Designing a minibinder against rubrerythrin

Our target is rubrerythrin from Nitratidesulfovibrio vulgaris: MKSLKGSRTEKNILTAFAGESQARNRYNYFGGQAKKDGFVQISDIFAETADQEREHAKRLFKFLEGGDLEIVAAFPAGIIADTHANLIASAAGEHHEYTEMYPSFARIAREEGYEEIARVFASIAVAEEFHEKRFLDFARNIKEGRVFLREQATKWRCRNCGYVHEGTGAPELCPACAHPKAHFELLGINW

Our starting design is a minibinder of 89 residues: RFPPEGAEQEEAALNFVAALAEKYGLSEEQYEAARNAVLESKHLDKAGWRVFQHLRAQGLIKAAVDLYYEYVELRAELEASGRFVRYNR

A model of the two together, with the target as the first chain:
């Protein structure tokens, strides 16, 4: 692949790297807030998503060839709010990335002859669409009172110790480890 | 402006901005800026972010969060009824 030096794609890679790096930090902070707000599952989802943004940033950084570049871009200048607001703000940022930023950067990379980089931008956008979906689903669960309660009886797992409760809602305390409701999630099987 | 196939989505998005403007007491300038941000987005997929960004930049954090959440619910309703027009998908 030809050198990136002096291309629009070189600057776009650095812009995306900065954005992914900034999002990673924000998601770690929002994870801390989610734990304070009593949503341990959501805290862990923010941490997992932050790690995934770190991996996107790393892939982008590895294309760069050294030197210093000047870029001009806007990034969220705060804030850490309650968990519902943080989920919505995160979802909005992810939506912008996968509907506007990454498609535009992929188009420019193709026009400049960087087909591999264009595919990387497009592939990252696929992950960001899922990030938005998951943030929005959790935000809706908070808004509708469904984080710890459902209409039909189902299984709830304590993330702290593995105890499984069956009912329409998670218990106030885990009977096995005494940790509070904040540690419960729907029992899921991804195997 | 949204393309012709998205005109229904444009109208719904603008009505939502109007309702938000009343709920949060937006000034005429704030309302017009939000309205123009919707029109300039040209698609519902992009309108939520652009208006969210605009409202957040004005320090209207609660309004921005409420707007984006309601926009997402509108998108979900349109998808469920087969009326959602996607851009570049």
């Amino acid at each position: 692949m030809k050198s990136l030096k002096g291309s629009r794609t070189e600057k776009n890679i650095l812009t995306a790297f900065a954005g992914e790096s900034q999002a990673r930090n924000r998601y770690n902070y929002f994870g801390g807030q989610a734990k304070k707000d009593g949503f341990v599952q959501i805290s862990d989802i923010f941490a997992e998503t932050a790690d995934q943004e770190r991996e996107h940033a790393k892939r982008l950084f590895k294309f760069l060839e050294g030197g210093d570049l000047e870029i001009v871009a806007a990034f969220p200048a705060g804030i850490i709010a309650d968990t519902h607001a943080n989920l919505i703000a995160s979802a909005a940022g992810e939506h912008h990335e996968y509907t506007e930023m990454y498609p535009s950067f992929a188009r420019i990379a193709r026009e400049e002859g960087y087909e591999e980089i264009a595919r990387v931008f497009a592939s990252i956008a696929v992950a960001e669409e899922f990030h938005e979906k998951r943030f929005l689903d959790f935000a809706r669960n908070i808004k509708e009172g469904r984080v710890f309660l459902r209409e039909q009886a189902t299984k709830w797992r304590c993330r702290n110790c593995g105890y499984v409760h069956e009912g329409t809602g998670a218990p106030e305390l885990c009977p096995a480890c005494a940790h509070p409701k904040a540690h419960f999630e729907l029992l899921g099987i991804n195997w | 402006r949204f393309p012709p196939e998205g005109a229904e989505q444009e109208e719904a998005a603008l009505n939502f901005v109007a309702a938000l403007a009343e709920k949060y007491g937006l000034s005429e300038e704030q309302y017009e800026a939000a309205r123009n941000a919707v029109l300039e987005s040209k698609h519902l997929d992009k309108a939520g972010w652009r208006v969210f960004q605009h409202l957040r930049a004005q320090g209207l954090i609660k309004a921005a969060v409420d707007l984006y959440y309601e926009y997402v619910e509108l998108r979900a309703e349109l998808e469920a009824s087969g009326r959602f027009v996607r851009y570049n998908r």

The site is a mostly helical surface of the target. It has a hydrophobic patch made of A85, I88, A89, A92 and L136, bordered by polar and charged residues such as H95, H96, E100 and E132. Nothing here has been tested at the bench: the structures and the effects on binding are all computed.

The binder faces this site with its third and fourth helices. From helix 3, W49 lies over the target's A92 and G93 and hydrogen-bonds to its H96, while F52 covers target A89 and A92. From helix 4, V65, Y68 and Y69 gather around target I88, V72 meets target L136, and R75 reaches target H95 and E132. We make each mutant from the best design so far, the current lead, and compare it with that lead. Mutations always refer to the binder.

We begin with A12F, which scores below the starting design. Position 12 is in helix 1, and neither alanine nor phenylalanine keeps a contact with the target. Elsewhere, K46 gains a salt bridge to target E100, R89 loses one to target E129, and W49 slips off target G93. Any effect of the larger ring is presumably indirect, and we keep the starting design.

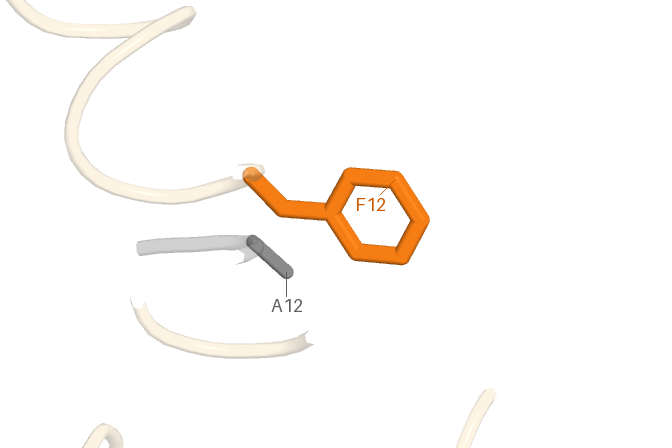
A12F, with the old side chain in gray and the new one in orange; target residues are blue in these close-ups, though none is near enough to appear here. Dashes in these pictures mark polar contacts in a single prediction; the description keeps to bonds found in a majority of the models.

The mutant A12F+E29D+A34L+K46Q scores above the starting design. Only position 46, in helix 3, touches the target: the lysine rested against target E100, and the glutamine just grazes it. Binder Y68 picks up target L136 and D45 picks up target T99, while E73 gives up its salt bridge to target R140. Since A12F alone was unfavorable, the gain probably involves the other mutations, but we cannot say which. All four go forward in the current lead.

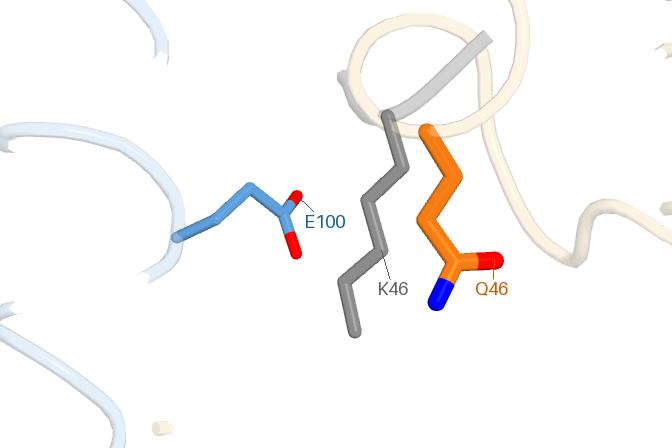
K46Q beside target E100, with the old binder superimposed on the new pose.

With V65I, the design scores slightly above the current lead. In the lead, this helix 4 valine touches target I88; isoleucine keeps that contact and also reaches target A85. Its extra carbon plausibly fills a little more space against the hydrophobic patch. We carry I65 forward.

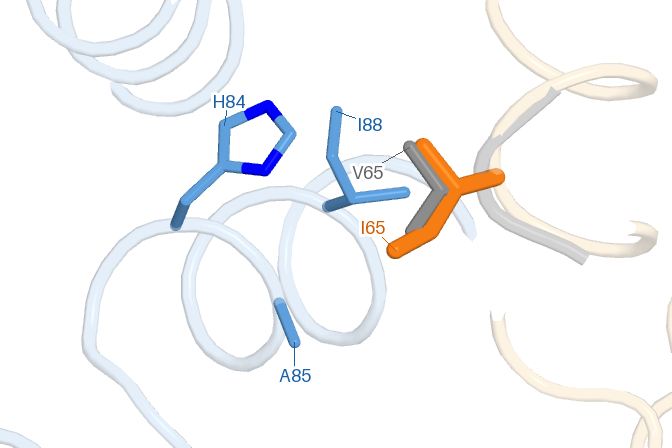
V65I with target H84, A85 and I88.

Next is W49L+Y69F+R75T+R89K, and it scores far below the current lead. No reliable bound arrangement emerges, so we can only consider what the old residues did. W49 covered target A92 and G93 and hydrogen-bonded to target H96. Y69 hydrogen-bonded to target H84, R75 leaned on target H95, and R89 held target E100 and the backbone of target R107. Leucine and phenylalanine lack the hydrogen-bonding groups of the residues they replace, and threonine lacks arginine's reach. Any of these losses could matter, and we keep none of the mutations.

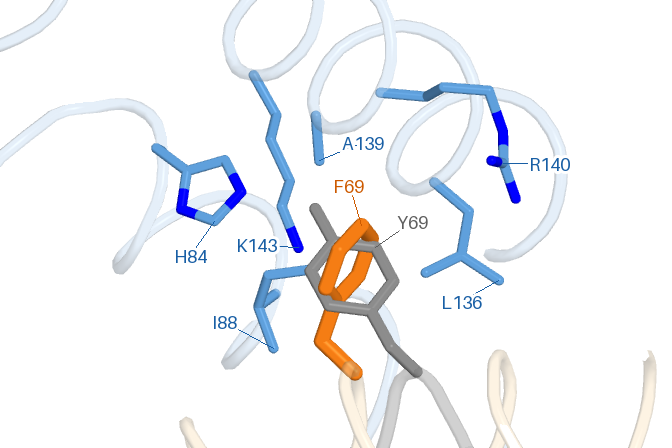
Y69F among target H84, I88, L136, A139, R140 and K143.

D29E+Q46K+L60N+Y71I scores far below the current lead too. Binder positions 29 and 60 stay off the interface, and the restored K46 only brushes target T99 and E100. In helix 4, Y71 lay against target H95 and hydrogen-bonded to it, and isoleucine does neither. Meanwhile W49 shifts toward target H95, losing target G93 and its hydrogen bond to target H96. With so much moving together, we cannot single out a cause. The lead stands.

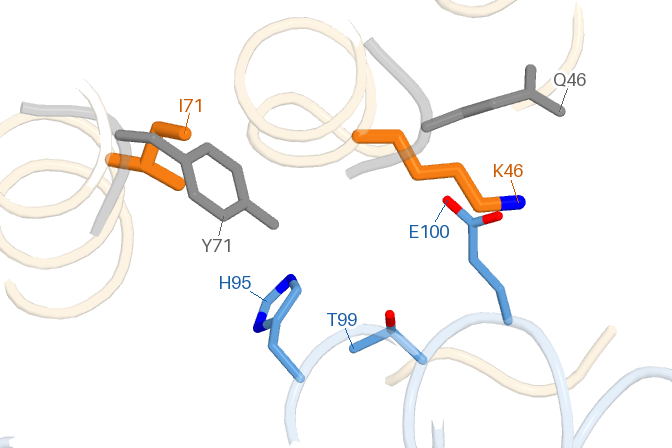
Q46K and Y71I with target H95, T99 and E100.

Now take D66E+Y71I+E79K+S81A, all in helix 4, which scores far below the current lead. Binder positions 66, 79 and 81 make no lasting contact before or after. Position 71 again lets go of target H95, W49 again loses its hydrogen bond to target H96, and Y69 no longer rests on target H84. Y71I is shared with the previous mutant, which makes the isoleucine a suspect, perhaps because beta-branched residues are less comfortable in helices. Neither mutant isolates it, however, and this set is also dropped.

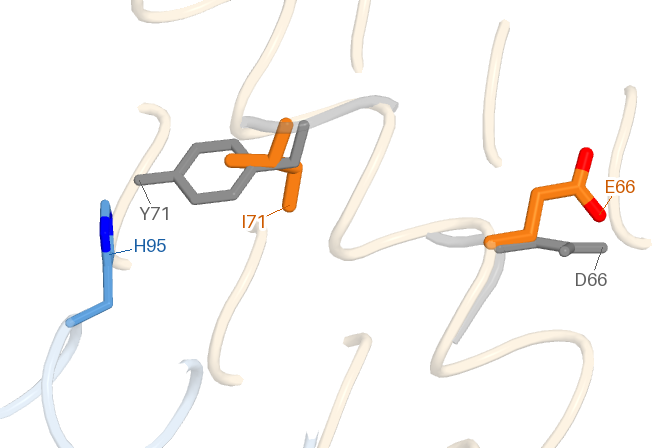
Y71I and D66E, shown with target H95.

When we make H43Y+D45H+V72L+N88H, the result scores far below the current lead. Binder position 43 loses its faint touch on target E100, and position 45 comes away from target T99. L72 meets target L136 as the valine did, and the new H88, in the binder's tail, finds target P103 and S104. W49 leaves target G93 and switches its hydrogen bond from target H96 to E100. One reading is that disturbing the start of helix 3 costs more than a tail contact can repay. We stay with the lead.

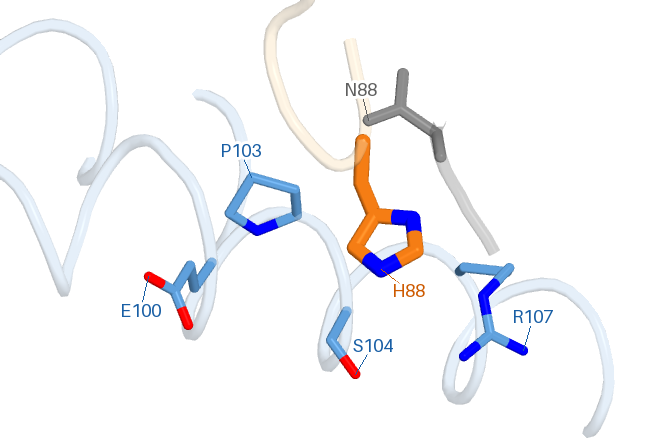
N88H near target E100, P103, S104 and R107, with the old binder overlaid on the new pose.

G48H on its own scores about level with the current lead. Neither residue at this helix 3 position holds on to the target. Around it, I61 gains target I79 and R75 gains a hydrogen bond to target H95, while D45 leaves target T99 and sits near the like charge of target E100. The bond from W49 to target H96 also disappears, so losing it does not always mean a fall. The lead keeps its glycine.

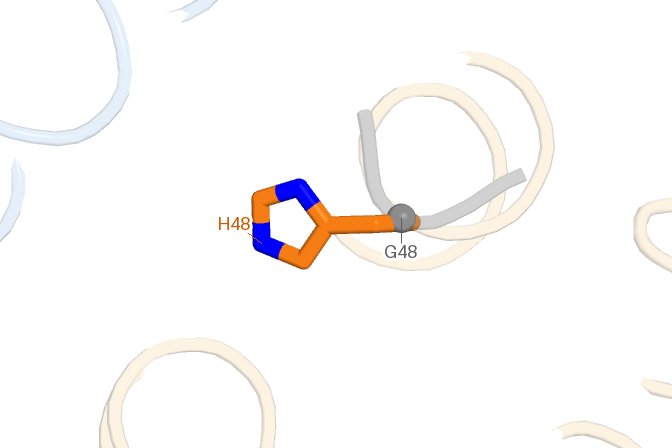
G48H, with no target residue close enough to draw.

Then comes Y71S, which scores above the current lead. Serine gives up the tyrosine's packing and hydrogen bond with target H95, but other binder residues step in. D45 now rests against that histidine, and R75 hydrogen-bonds to it and forms a salt bridge with target E132. The likely inference is that a small side chain leaves room for R75 to settle. It also tells us that losing the tyrosine's contacts cannot alone explain the Y71I mutants. S71 joins the lead.

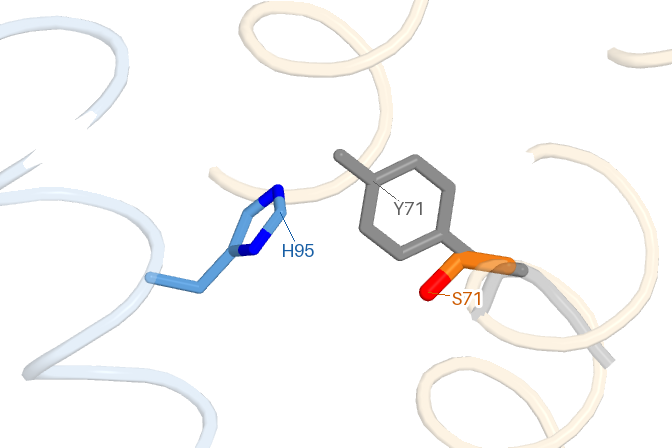
Y71S next to target H95.

The combination G48H+L74Y+V85L scores above the current lead. These positions lie in helix 3, helix 4 and the tail, and none engages the target steadily in either form. D45 loses target T99, and R89 loses its backbone hydrogen bond to target R107, so the contacts do not explain the gain. G48H was neutral in an earlier lead, which hints at the other two mutations or at the combination. We keep all three.

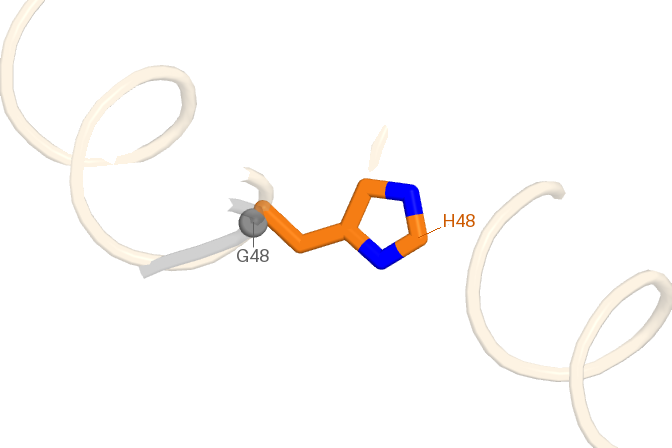
G48H in the triple mutant, with no target residue within drawing range.

R56M, in helix 3, scores slightly above the current lead. The arginine hydrogen-bonded to the backbone of target G78, whereas methionine has no steady partner on the target. That bond appears dispensable, although the contacts offer no reason for the small improvement. M56 is carried forward.

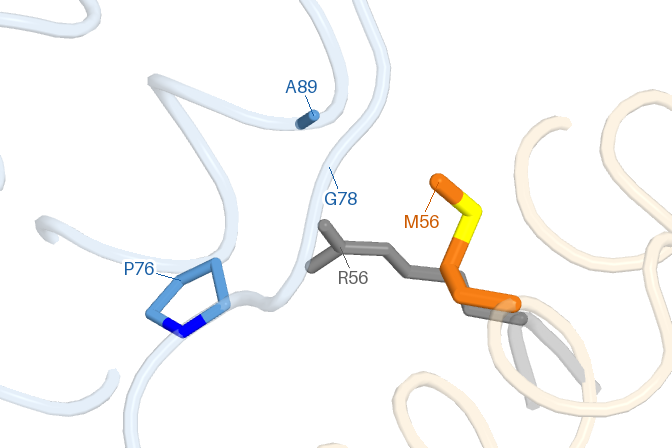
R56M with target P76, G78 and A89.

With I65T+R75H+R86N, the design scores below the current lead. I65 fitted against target H84, A85 and I88, but the smaller, polar threonine only skims target H84 and I88. Histidine at binder position 75 still touches target H95, yet loses the hydrogen bond to it and the salt bridge to target E132. Binder position 86 gives up only glancing contacts. Poorer hydrophobic packing and a lost charge pair are both plausible costs, and the lead is unchanged.

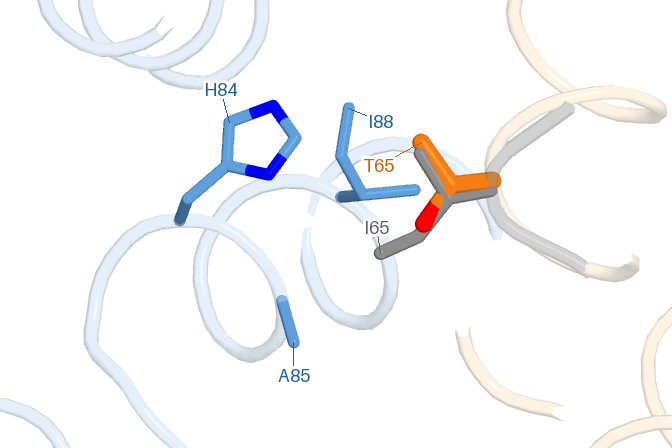
I65T facing target H84, A85 and I88.

G6D+K42G+R75K scores about the same as the current lead. The first two mutations sit in loops that make no lasting target contact. Lysine at 75 keeps the hydrogen bond to target H95, though not arginine's packing there or its salt bridge to target E132. This suggests that the salt bridge is not essential, and that a long, positive hydrogen-bond donor may be enough. With no gain, we retain the lead.

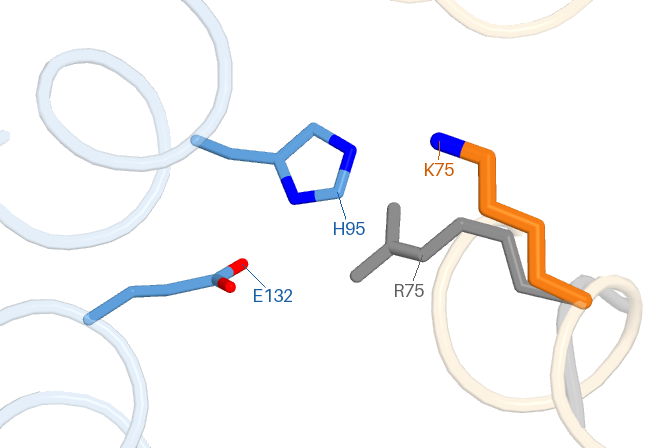
R75K with target H95 and E132.

The mutant H43Y+R75H+R86S+N88L scores far below the current lead. Its placement on the target is too uncertain for us to read new contacts. In the lead, H43 hydrogen-bonds to target E100, R75 links target H95 and E132, and the tail residues R86 and N88 lightly touch the target between H95 and S104. H43Y and R75H have each appeared in another unfavorable mutant, so we may suspect them, but neither has been tried alone. We discard the set.

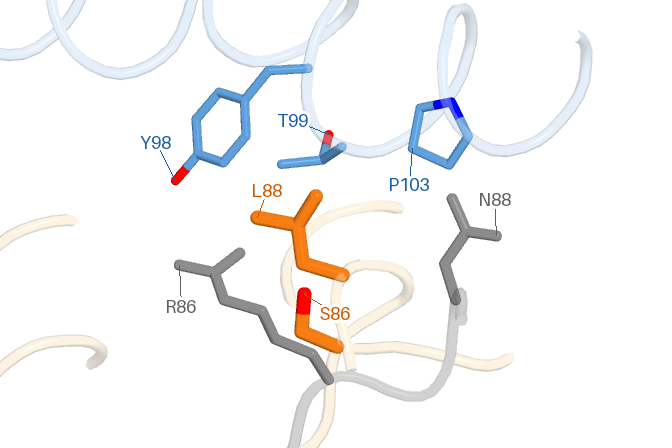
N88L and R86S near target Y98, T99 and P103, with the old binder superimposed on the new pose.

I65V+Y68I+N88H+R89E scores below the current lead. Valine at 65 keeps target A85 and I88 but loses target H84. Isoleucine at 68 keeps target I88 and A92, but loses target A91 and the tyrosine's hydrogen bond to target E132. In the binder's tail, H88 meets target P103 and E89 forms a salt bridge with target R107. These additions at the edge seem not to make up for smaller side chains at the center, and the mutations are not kept.

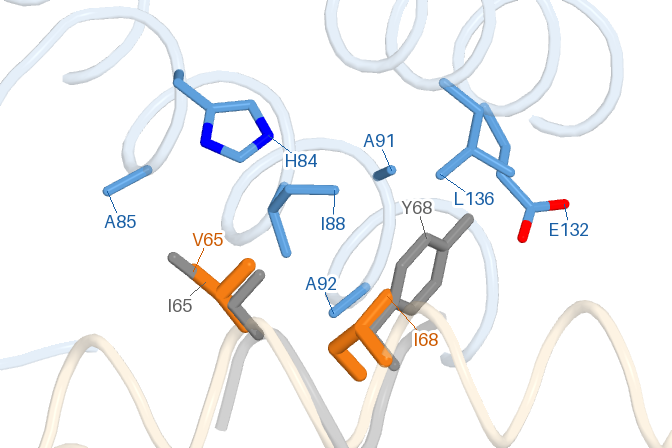
Y68I and I65V with target H84, A85, I88, A91, A92, E132 and L136.

The best design overall is therefore the lead we reached with R56M. It carries A12F+E29D+A34L+K46Q+G48H+R56M+V65I+Y71S+L74Y+V85L, scores far above the starting design, and has a confidently predicted interface.

Here is its sequence: RFPPEGAEQEEFALNFVAALAEKYGLSEDQYEALRNAVLESKHLDQAHWRVFQHLMAQGLIKAAIDLYYESVEYRAELEASGRFLRYNR

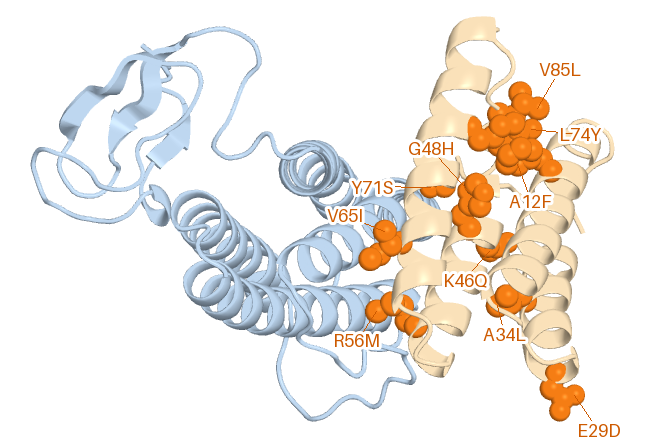
The whole final complex, with the target in pale blue, the binder in pale orange, and side chains that differ from the start as orange spheres.

So what does this target want from a binder? The predictions favor large aromatic side chains over its small helical residues, with binder W49 on target A92, G93 and H96, and F52 on target A89 and A92. Around target I88, they favor isoleucine at binder position 65, slightly over valine, along with tyrosines at 68 and 69 that also hydrogen-bond to target E132 and H84. Binder I61 and V72 extend this cover to target I79 and L136. The case for the aromatic residues rests on modelled contacts and combined mutants, since none was changed alone.

At the polar border, the predictions favor a small residue such as serine at binder position 71, and arginine, or perhaps lysine, at 75 to reach target H95. Binder H43, D45 and Q46 complete the interface along target H95, T99 and E100. They disfavor combinations that shrink the central hydrophobic side chains, put isoleucine at 71, shorten position 75 to histidine or threonine, or trade established contacts for new ones in the tail.